The target is a Nudix hydrolase domain-containing protein from unclassified Chloroflexota.

Target sequence: MQRMAYRVAGRLPSPLKRLIVRVHEAKFLVGVLGVVTDAEGRVLLFRHTYRPFAPWGLPSGLLKPNESPGDAIVREVREETGLTVEFVDILDVRSAARPRRLDVWLRCRALGGTVTPSPEVEDAAFFEFDSLPPLIVEQERFLRQHRSRLQS

Starting antibody Fv, with heavy and light chains each numbered sequentially: VH: QVQLVQSGAEVKKPGASVKVSCKASGYTFTYGPMNWVRQATGQGLEWMGGMNPKTGKTGYAQKFQGRVTMTTNTAISTAYMELSSLRSEDTAVYYCVRRSPLIVSISGGGNTIPWGQGTLVTVSS VL: QSVLTQPPSASGTPGQRVTISCSGSSSNIGRSGASWYQQLPGTAPKLLIYSNNFRPSGVPDRFSGSKSGTSASLAIGGLQSEDEADYYCAARDKSNSLKLVFGGGTRLTVL

Here is the predicted structure of the unmutated complex.
Amino acid sequence: MQRMAYRVAGRLPSPLKRLIVRVHEAKFLVGVLGVVTDAEGRVLLFRHTYRPFAPWGLPSGLLKPNESPGDAIVREVREETGLTVEFVDILDVRSAARPRRLDVWLRCRALGGTVTPSPEVEDAAFFEFDSLPPLIVEQERFLRQHRSRLQS
Amino acid sequence: QVQLVQSGAEVKKPGASVKVSCKASGYTFTYGPMNWVRQATGQGLEWMGGMNPKTGKTGYAQKFQGRVTMTTNTAISTAYMELSSLRSEDTAVYYCVRRSPLIVSISGGGNTIPWGQGTLVTVSS
Amino acid sequence: QSVLTQPPSASGTPGQRVTISCSGSSSNIGRSGASWYQQLPGTAPKLLIYSNNFRPSGVPDRFSGSKSGTSASLAIGGLQSEDEADYYCAARDKSNSLKLVFGGGTRLTVL
């Protein structure tokens, strides 16, 4: 069954082959998370309007078409806070089944700017690693596991 | 909205002790270290020490080691600095200050790092 | 204990750009950068700049900061009479994560 379907698809025009793939294959949203540090080694966190019990978290967003993960996190931080950051490297890539999402965890450095309000982010602040507020378990674990790399 | 409110001015005799309080409001008290800085009249700023209320760790300037104790009461969001064996040269304004930037409300105004209003301690005979 | 060096005074006329220097070492400014405080007469100090070049909300954009190696600089553009104050640089120190070191202060006069 599957081998015969591949042979039939191989004879189709490229636009139709692409449509068949889009219908049959699993689709993932691509999320980006930024671990942004300043010159003092503090971590940027956003206080989200949406989360009453664990409101502080890492800058995050969804990847847009024709956008690199580095560009996405730079855009998200600028849109939500007015801060300018630079992408440094990718720390990890993780997938989740519910929702189907691929998360790219990015190391970034803060370059400058003034923190300004946005509708989705009530507050933004740089926290010392020894004074982090409660975060969701995944983010707390991630920061702990990568602390030495983030502070070098 | 973020405020650090200190206890009132004190007059002490040489050899006595003073305990200055600093009550924080408008933010979660454990989200950064509290520092104490003093300033004699016409002089510069002098770091006395700091305390991390989340970890309980303290660090004191060598000049004050053995004479200063910094504590907190997290239940009431208050930091304390106690200086013993007072001398006339301890006459100064004493400030509490947070080191890390604080954001109280982006919609309510600017992002500020408050200093306390200062507590004048006068040591005289 | 003050390892940060500032000029004791500076001056300018309204509208000018004034720069205040701060010299430190690899154990403080070189490692962790610098912050700047303004102290108006009779008031507590106020943060102007942190992490070399960040302005807290509410600080006018005519205040700017920079770092080069182990030295930091505060620039005040479009000088105004209300900028007459004492200015202090500060830094963390490698020896103790809680420690702050201050400069001796610069008295800015607006002529």
């Amino acid at each position: 069954m599957q081998r015969m379907a591949y042979r039939v698809a191989g004879r189709l025009p490229s636009p139709l082959k692409r449509l068949i793939v889009r219908v049959h294959e699993a689709k993932f949203l691509v999320g980006v998370l930024g671990v942004v540090t300043d010159a003092e080694g503090r971590v940027l966190l956003f206080r989200h309007t949406y989360r009453p019990f664990a409101p502080w978290g890492l800058p995050s967003g969804l990847l847009k078409p024709n956008e690199s993960p580095g560009d996405a996190i730079v855009r998200e931080v600028r849109e939500e806070t007015g801060l300018t950051v630079e992408f440094v490297d990718i720390l990890d890539v993780r997938s989740a089944a519910r929702p189907r999402r691929l998360d790219v965890w990015l190391r970034c450095r803060a370059l400058g700017g003034t923190v300004t309000p946005s509708p989705e982010v009530e507050d933004a602040a740089f926290f010392e690693f020894d004074s982090l507020p409660p975060l969701i378990v995944e983010q707390e674990r991630f920061l702990r596991q990568h602390r030495s790399r983030l502070q070098s | 909205q973020v405020q650090l409110v200190q206890s009132g001015a004190e007059v002490k005799k040489p050899g006595a002790s003073v305990k200055v309080s600093c009550k924080a409001s408008g933010y979660t008290f454990t989200y950064g270290p509290m520092n104490w800085v003093r300033q004699a009249t016409g002089q510069g700023l002098e770091w006395m020490g700091g305390m991390n209320p989340k970890t309980g760790k303290t660090g004191y300037a060598q000049k004050f080691q053995g004479r200063v104790t910094m504590t907190t009461n997290t239940a009431i969001s208050t930091a304390y600095m106690e200086l013993s064996s007072l001398r006339s040269e301890d006459t100064a304004v004493y400030y509490c200050v947070r080191r890390s930037p604080l954001i109280v409300s982006i919609s309510g105004g600017g992002n500020t790092i408050p200093w306390g209003q200062g507590t004048l301690v006068t040591v005289s005979s | 204990q003050s390892v940060l060096t500032q000029p004791p005074s500076a001056s300018g006329t309204p509208g000018q750009r004034v720069t205040i220097s701060c010299s430190g070492s690899s154990s403080n400014i070189g490692r962790s950068g610098a912050s700047w405080y303004q102290q108006l007469p009779g008031t507590a100090p106020k943060l102007l700049i942190y992490s070399n070049n960040f302005r807290p909300s509410g600080v006018p954009d005519r205040f700017s900061g920079s770092k080069s190696g182990t030295s930091a600089s505060l620039a005040i553009g479009g000088l105004q009479s209300e900028d007459e104050a004492d200015y202090y640089c500060a830094a963390r120190d490698k020896s103790n994560s809680l420690k702050l070191v201050f400069g001796g202060g610069t008295r800015l006069t607006v002529l």

All structures and binding changes here are computed predictions, not experimental observations.

The first mutant, heavy p.Asn52Gln + heavy p.Ser100Gly + heavy p.Ile106Leu + light p.Ser51Asn, makes the modelled interaction much weaker. In the parent, the best design so far, heavy Asn52 hydrogen-bonds to target Ser131, and light Ser51 to target Asp38 and Arg42. The mutant cannot be placed reliably, so no single edit can be blamed.

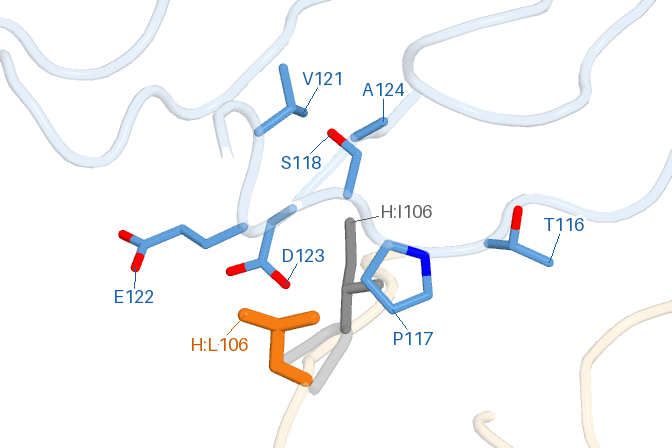
Heavy p.Ile106Leu near target Pro117, Val121 and Glu122, with the old side chain gray, the new one orange and target residues blue. Here and below, any dashes link polar atoms that lie close in one sampled model; the description keeps to bonds found in a majority of the models.

With heavy p.Asn52Gln + light p.Ser32Lys + light p.Ser51Lys + light p.Phe54Asn, the modelled interaction again weakens sharply, leaving no dependable structure. The same hydrogen bonds are at risk, as is the packing of light Phe54 against target Leu83, Ala110 to Gly112, and Phe126.

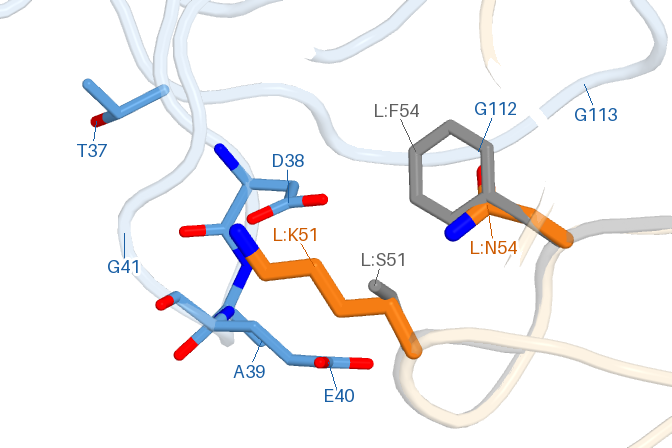
Light p.Ser51Lys + light p.Phe54Asn overlaid on the parent's pose, near target Asp38, Glu40 and Gly112.

On its own, light p.Ser51His leaves the modelled interaction far weaker. This position alone can therefore unsettle the complex. The new contacts are uncertain, but a ring probably cannot fit where serine's small hydroxyl links target Asp38 and Arg42.

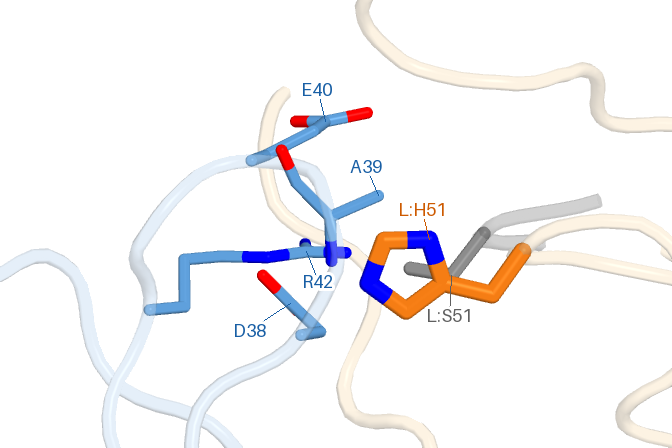
Light p.Ser51His beside target Asp38 and Arg42.

Heavy p.Ile103Val leaves the modelled interaction essentially unchanged. Isoleucine rests against target Asp123, whereas valine, one carbon smaller, only grazes Asp123 to Ala125. That packing seems to contribute little, and the starting design remains the parent.

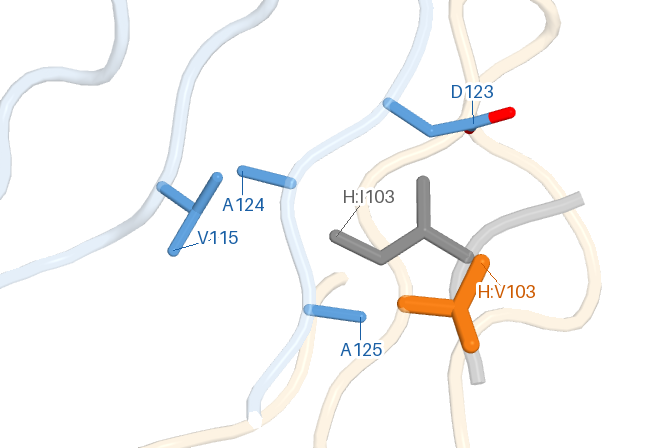
Heavy p.Ile103Val beside target Asp123, Ala124 and Ala125.

Combining heavy p.Gly32Asn + heavy p.Arg99Asn + heavy p.Ile106Trp + light p.Arg55Thr greatly weakens the modelled interaction. Neutral asparagine cannot keep the salt bridge from heavy Arg99 to target Glu128. That is one plausible cause, though four edits and no trustworthy pose leave the question open.

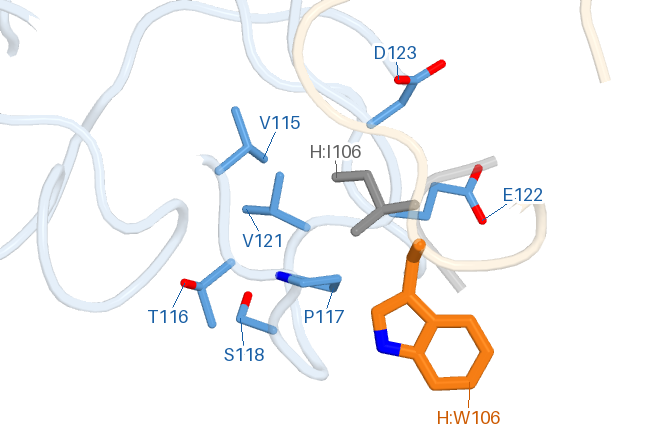
Heavy p.Ile106Trp near target Pro117, Val121 and Glu122.

After heavy p.Ile106Arg, the modelled interaction gets stronger, and this mutant becomes the parent. Arginine keeps the backbone hydrogen bond to target Glu122 but gives up isoleucine's packing against Pro117, Val121 and Glu122. These contacts do not explain the gain, although a positive charge may suit the target's acidic Glu122 and Asp123.

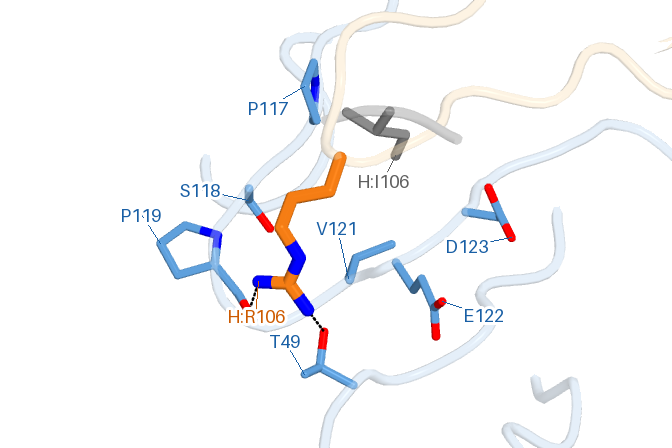
Heavy p.Ile106Arg near target Pro117, Glu122 and Asp123.

Heavy p.Ser105Tyr + light p.Ser32Tyr strengthens the modelled interaction further, and both edits are carried forward. Each serine only brushed the target. Heavy Tyr105 now lies against target Val115, Pro117, Val121 and Glu122, a largely nonpolar patch suited to a ring, and forms a backbone hydrogen bond with Ala124. Light Tyr32 meets target Glu40.

Nearby, heavy Leu102 gains a backbone bond to target Phe126 while heavy Arg106 loses its own to Glu122, suggesting that their loop, CDR-H3, resettles along the target strand. This mutant cannot separate the two tyrosines' contributions.

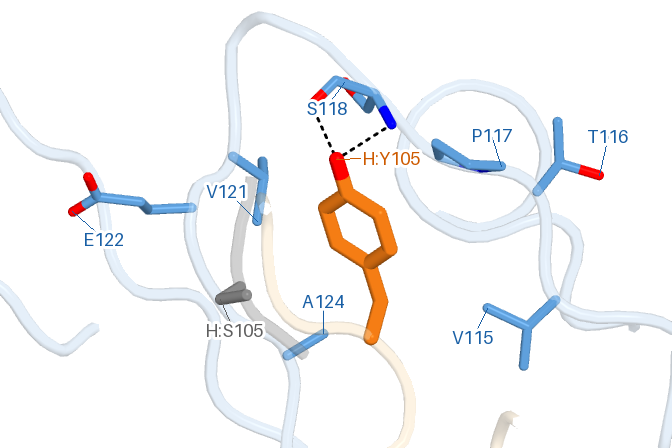
Heavy p.Ser105Tyr near target Val115, Pro117 and Val121, with the parent overlaid on the new pose.

With light p.Tyr32Phe + light p.Ser51Tyr, the modelled interaction becomes much weaker. Light Phe32 still contacts target Glu40, but light Tyr51 exchanges the hydrogen bonds to target Asp38 and Arg42 for one to the backbone of Ala39. Heavy Pro33 and Ser100 also lose contact with target Glu128. Given the histidine result, bulk at light 51 is the likelier cause.

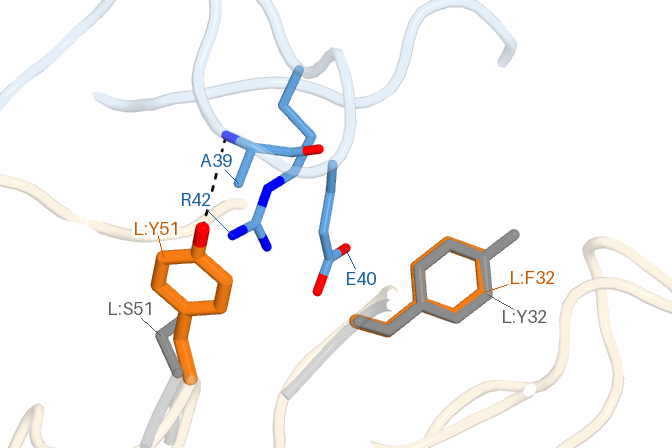
Light p.Tyr32Phe + light p.Ser51Tyr near target Ala39, Glu40 and Arg42, with the parent overlaid on the new pose.

Heavy p.Lys54His + heavy p.Ser107Lys weakens the modelled interaction. Heavy Lys107 keeps serine's contacts with target Glu122 and adds a hydrogen bond to the backbone of Pro119. However, heavy His54 loses lysine's bond to the backbone of target Leu132, perhaps for lack of reach. An added contact need not mean a net gain.

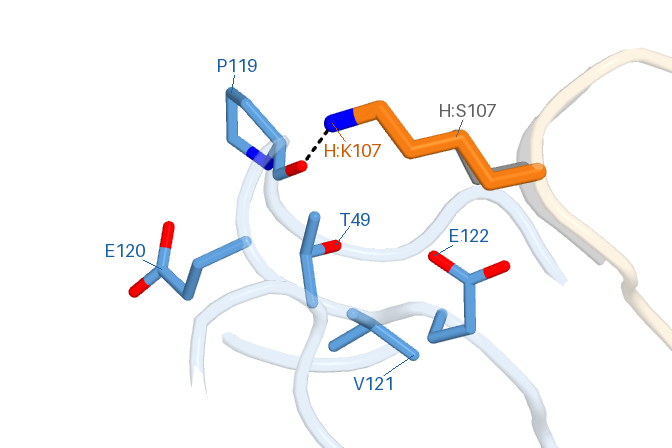
Heavy p.Ser107Lys near target Pro119 and Glu122.

Next, heavy p.Tyr31Leu + heavy p.Ile103Tyr + light p.Tyr50Phe + light p.Phe54Gln gives a stronger modelled interaction and becomes the parent. Heavy Tyr103 presses against target Trp56, Asp123 and Ala125, where isoleucine made only glancing contact. Heavy Leu31 retains target Phe127 and Pro133 but releases Pro134. Light Phe50 stays on target Phe126, joined by light Gln54, which leaves the patch around Leu83 and Leu111. The larger surface at heavy 103 is an appealing explanation, but no edit is isolated.

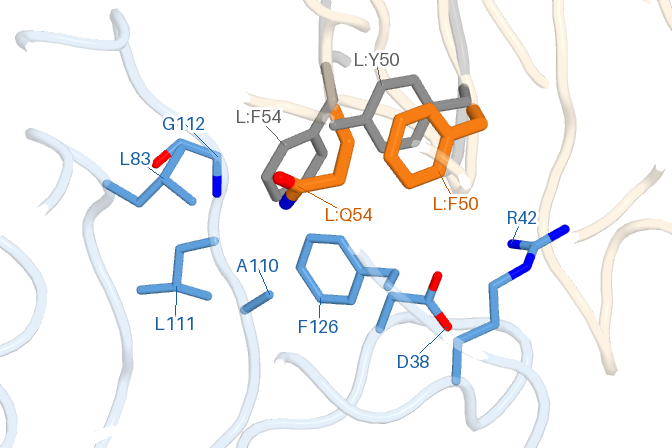
Light p.Tyr50Phe + light p.Phe54Gln near target Leu83, Leu111 and Phe126.

Under heavy p.Leu31Tyr + heavy p.Tyr105Ser + heavy p.Arg106Ile + light p.Tyr32Leu, the modelled interaction gets far weaker. Heavy Ser105 gives up the ring's packing and the backbone bond to target Ala124. Heavy Ile106 loses the salt bridge that arginine makes with target Asp123 in this parent. The other two positions keep or gain packing, which points toward the CDR-H3 edits.

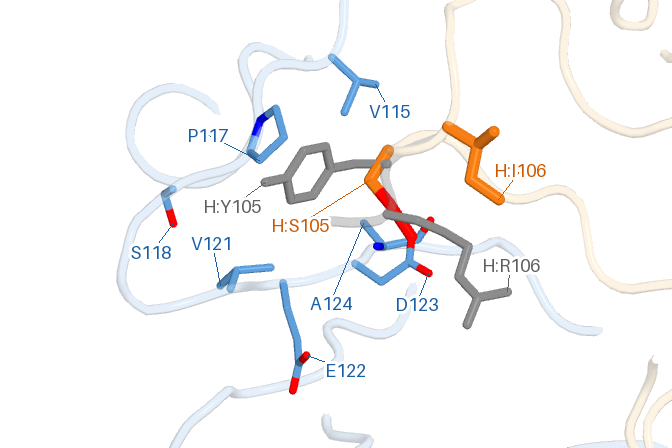
Heavy p.Tyr105Ser + heavy p.Arg106Ile near target Val115, Pro117 and Asp123.

Heavy p.Arg106His + light p.Arg55His yields a weaker modelled interaction. The heavy-chain salt bridge to target Asp123 disappears, as does the light-chain hydrogen bond to the backbone of target Gly113. Histidine is shorter and mostly uncharged, which may be why neither replacement holds a lasting contact.

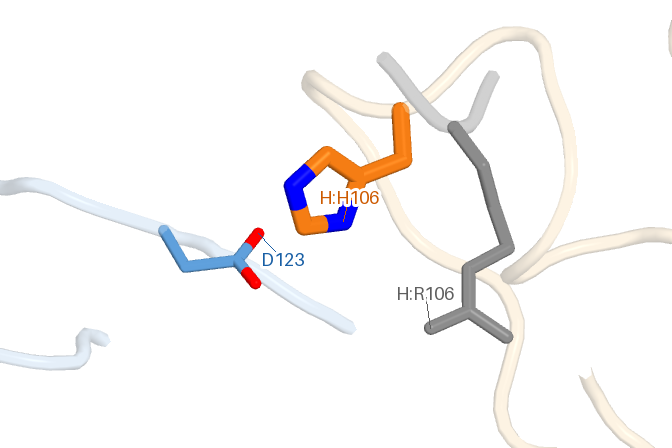
Heavy p.Arg106His beside target Asp123, with the parent overlaid on the new pose.

Heavy p.Tyr105Ser alone makes the modelled interaction much weaker. Serine merely skims target Val115, and the backbone bonds from heavy 105 to target Ala124 and from heavy Ser107 to target Glu122 both vanish. This isolates the tyrosine's importance and suggests that its ring holds the neighbouring backbone in place.

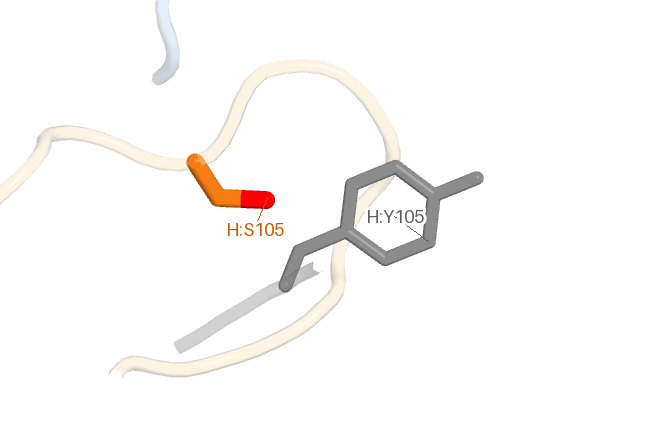
Heavy p.Tyr105Ser, with the parent overlaid on the new pose and no target residue near enough to draw.

For heavy p.Arg99Lys + heavy p.Val104Thr + heavy p.Ser107Asn + light p.Arg55Lys, the modelled interaction is far weaker, with no convincing pose. The edits look conservative, yet threonine puts a hydroxyl where heavy Val104 meets nonpolar target Leu83, Ala124 and Phe126. Asparagine may also disturb heavy Ser107's hydrogen bonds to target Glu122. Individual effects remain unresolved.

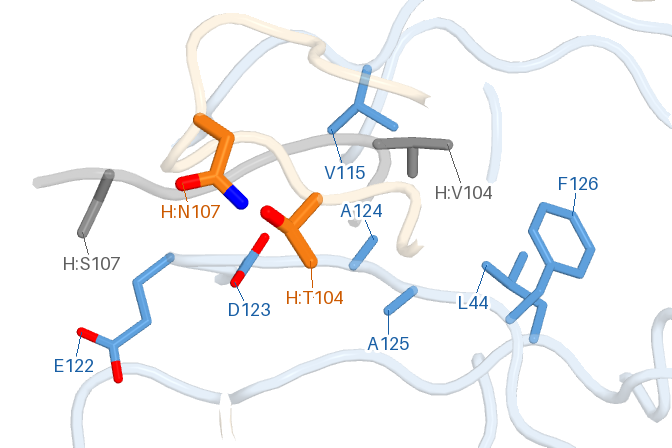
Heavy p.Val104Thr + heavy p.Ser107Asn near target Glu122, Ala124 and Phe126.

Heavy p.Tyr105Arg + heavy p.Ser107Thr + light p.Phe50Leu + light p.Arg92Leu weakens the modelled interaction severely. It removes two packed rings, at heavy 105 and light 50, along with the arginine that contacts target Glu40. Losing heavy Tyr105 probably contributes, but the complex is too uncertain to show how.

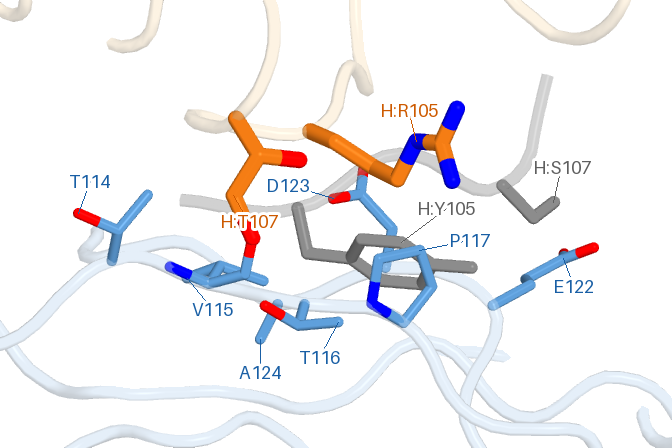
Heavy p.Tyr105Arg + heavy p.Ser107Thr near target Val115, Pro117 and Glu122.

The best design overall carries heavy p.Tyr31Leu + heavy p.Ile103Tyr + heavy p.Ser105Tyr + heavy p.Ile106Arg + light p.Ser32Tyr + light p.Tyr50Phe + light p.Phe54Gln. Its modelled interaction is much stronger than the starting design's, and its interface is confidently predicted.

Final sequence: VH: QVQLVQSGAEVKKPGASVKVSCKASGYTFTLGPMNWVRQATGQGLEWMGGMNPKTGKTGYAQKFQGRVTMTTNTAISTAYMELSSLRSEDTAVYYCVRRSPLYVYRSGGGNTIPWGQGTLVTVSS VL: QSVLTQPPSASGTPGQRVTISCSGSSSNIGRYGASWYQQLPGTAPKLLIFSNNQRPSGVPDRFSGSKSGTSASLAIGGLQSEDEADYYCAARDKSNSLKLVFGGGTRLTVL

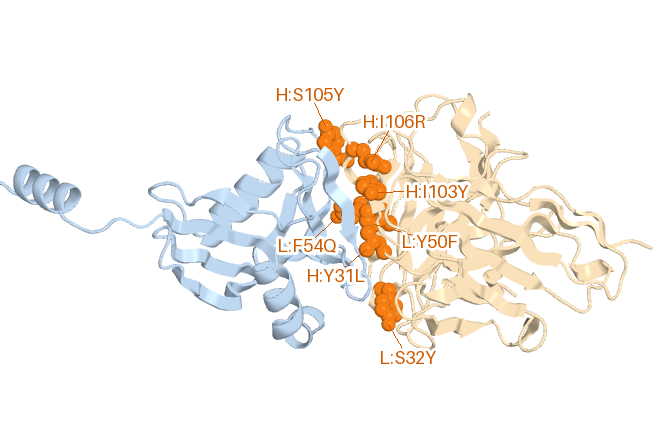
The whole final complex, with the target pale blue, the binder pale orange and side chains that differ from the start as orange spheres.

Against this target, the predictions favor a CDR-H3 whose backbone pairs with the target strand from Glu122 to Phe126. The best-supported side chains are tyrosine at heavy 105, covering target Val115, Pro117 and Val121; arginine at heavy 106, beside target Asp123; and a small serine at light 51, bonding to target Asp38 and Arg42.

On evidence from combined edits only, they also favor an aromatic ring at heavy 103, nonpolar valine at heavy 104, serine at heavy 107, arginine at heavy 99 for target Glu128, lysine at heavy 54 for target Leu132, and a ring at light 50 for target Phe126. They argue against enlarging light 51, removing the ring at heavy 105, or giving up the positive charges facing the target's acidic residues.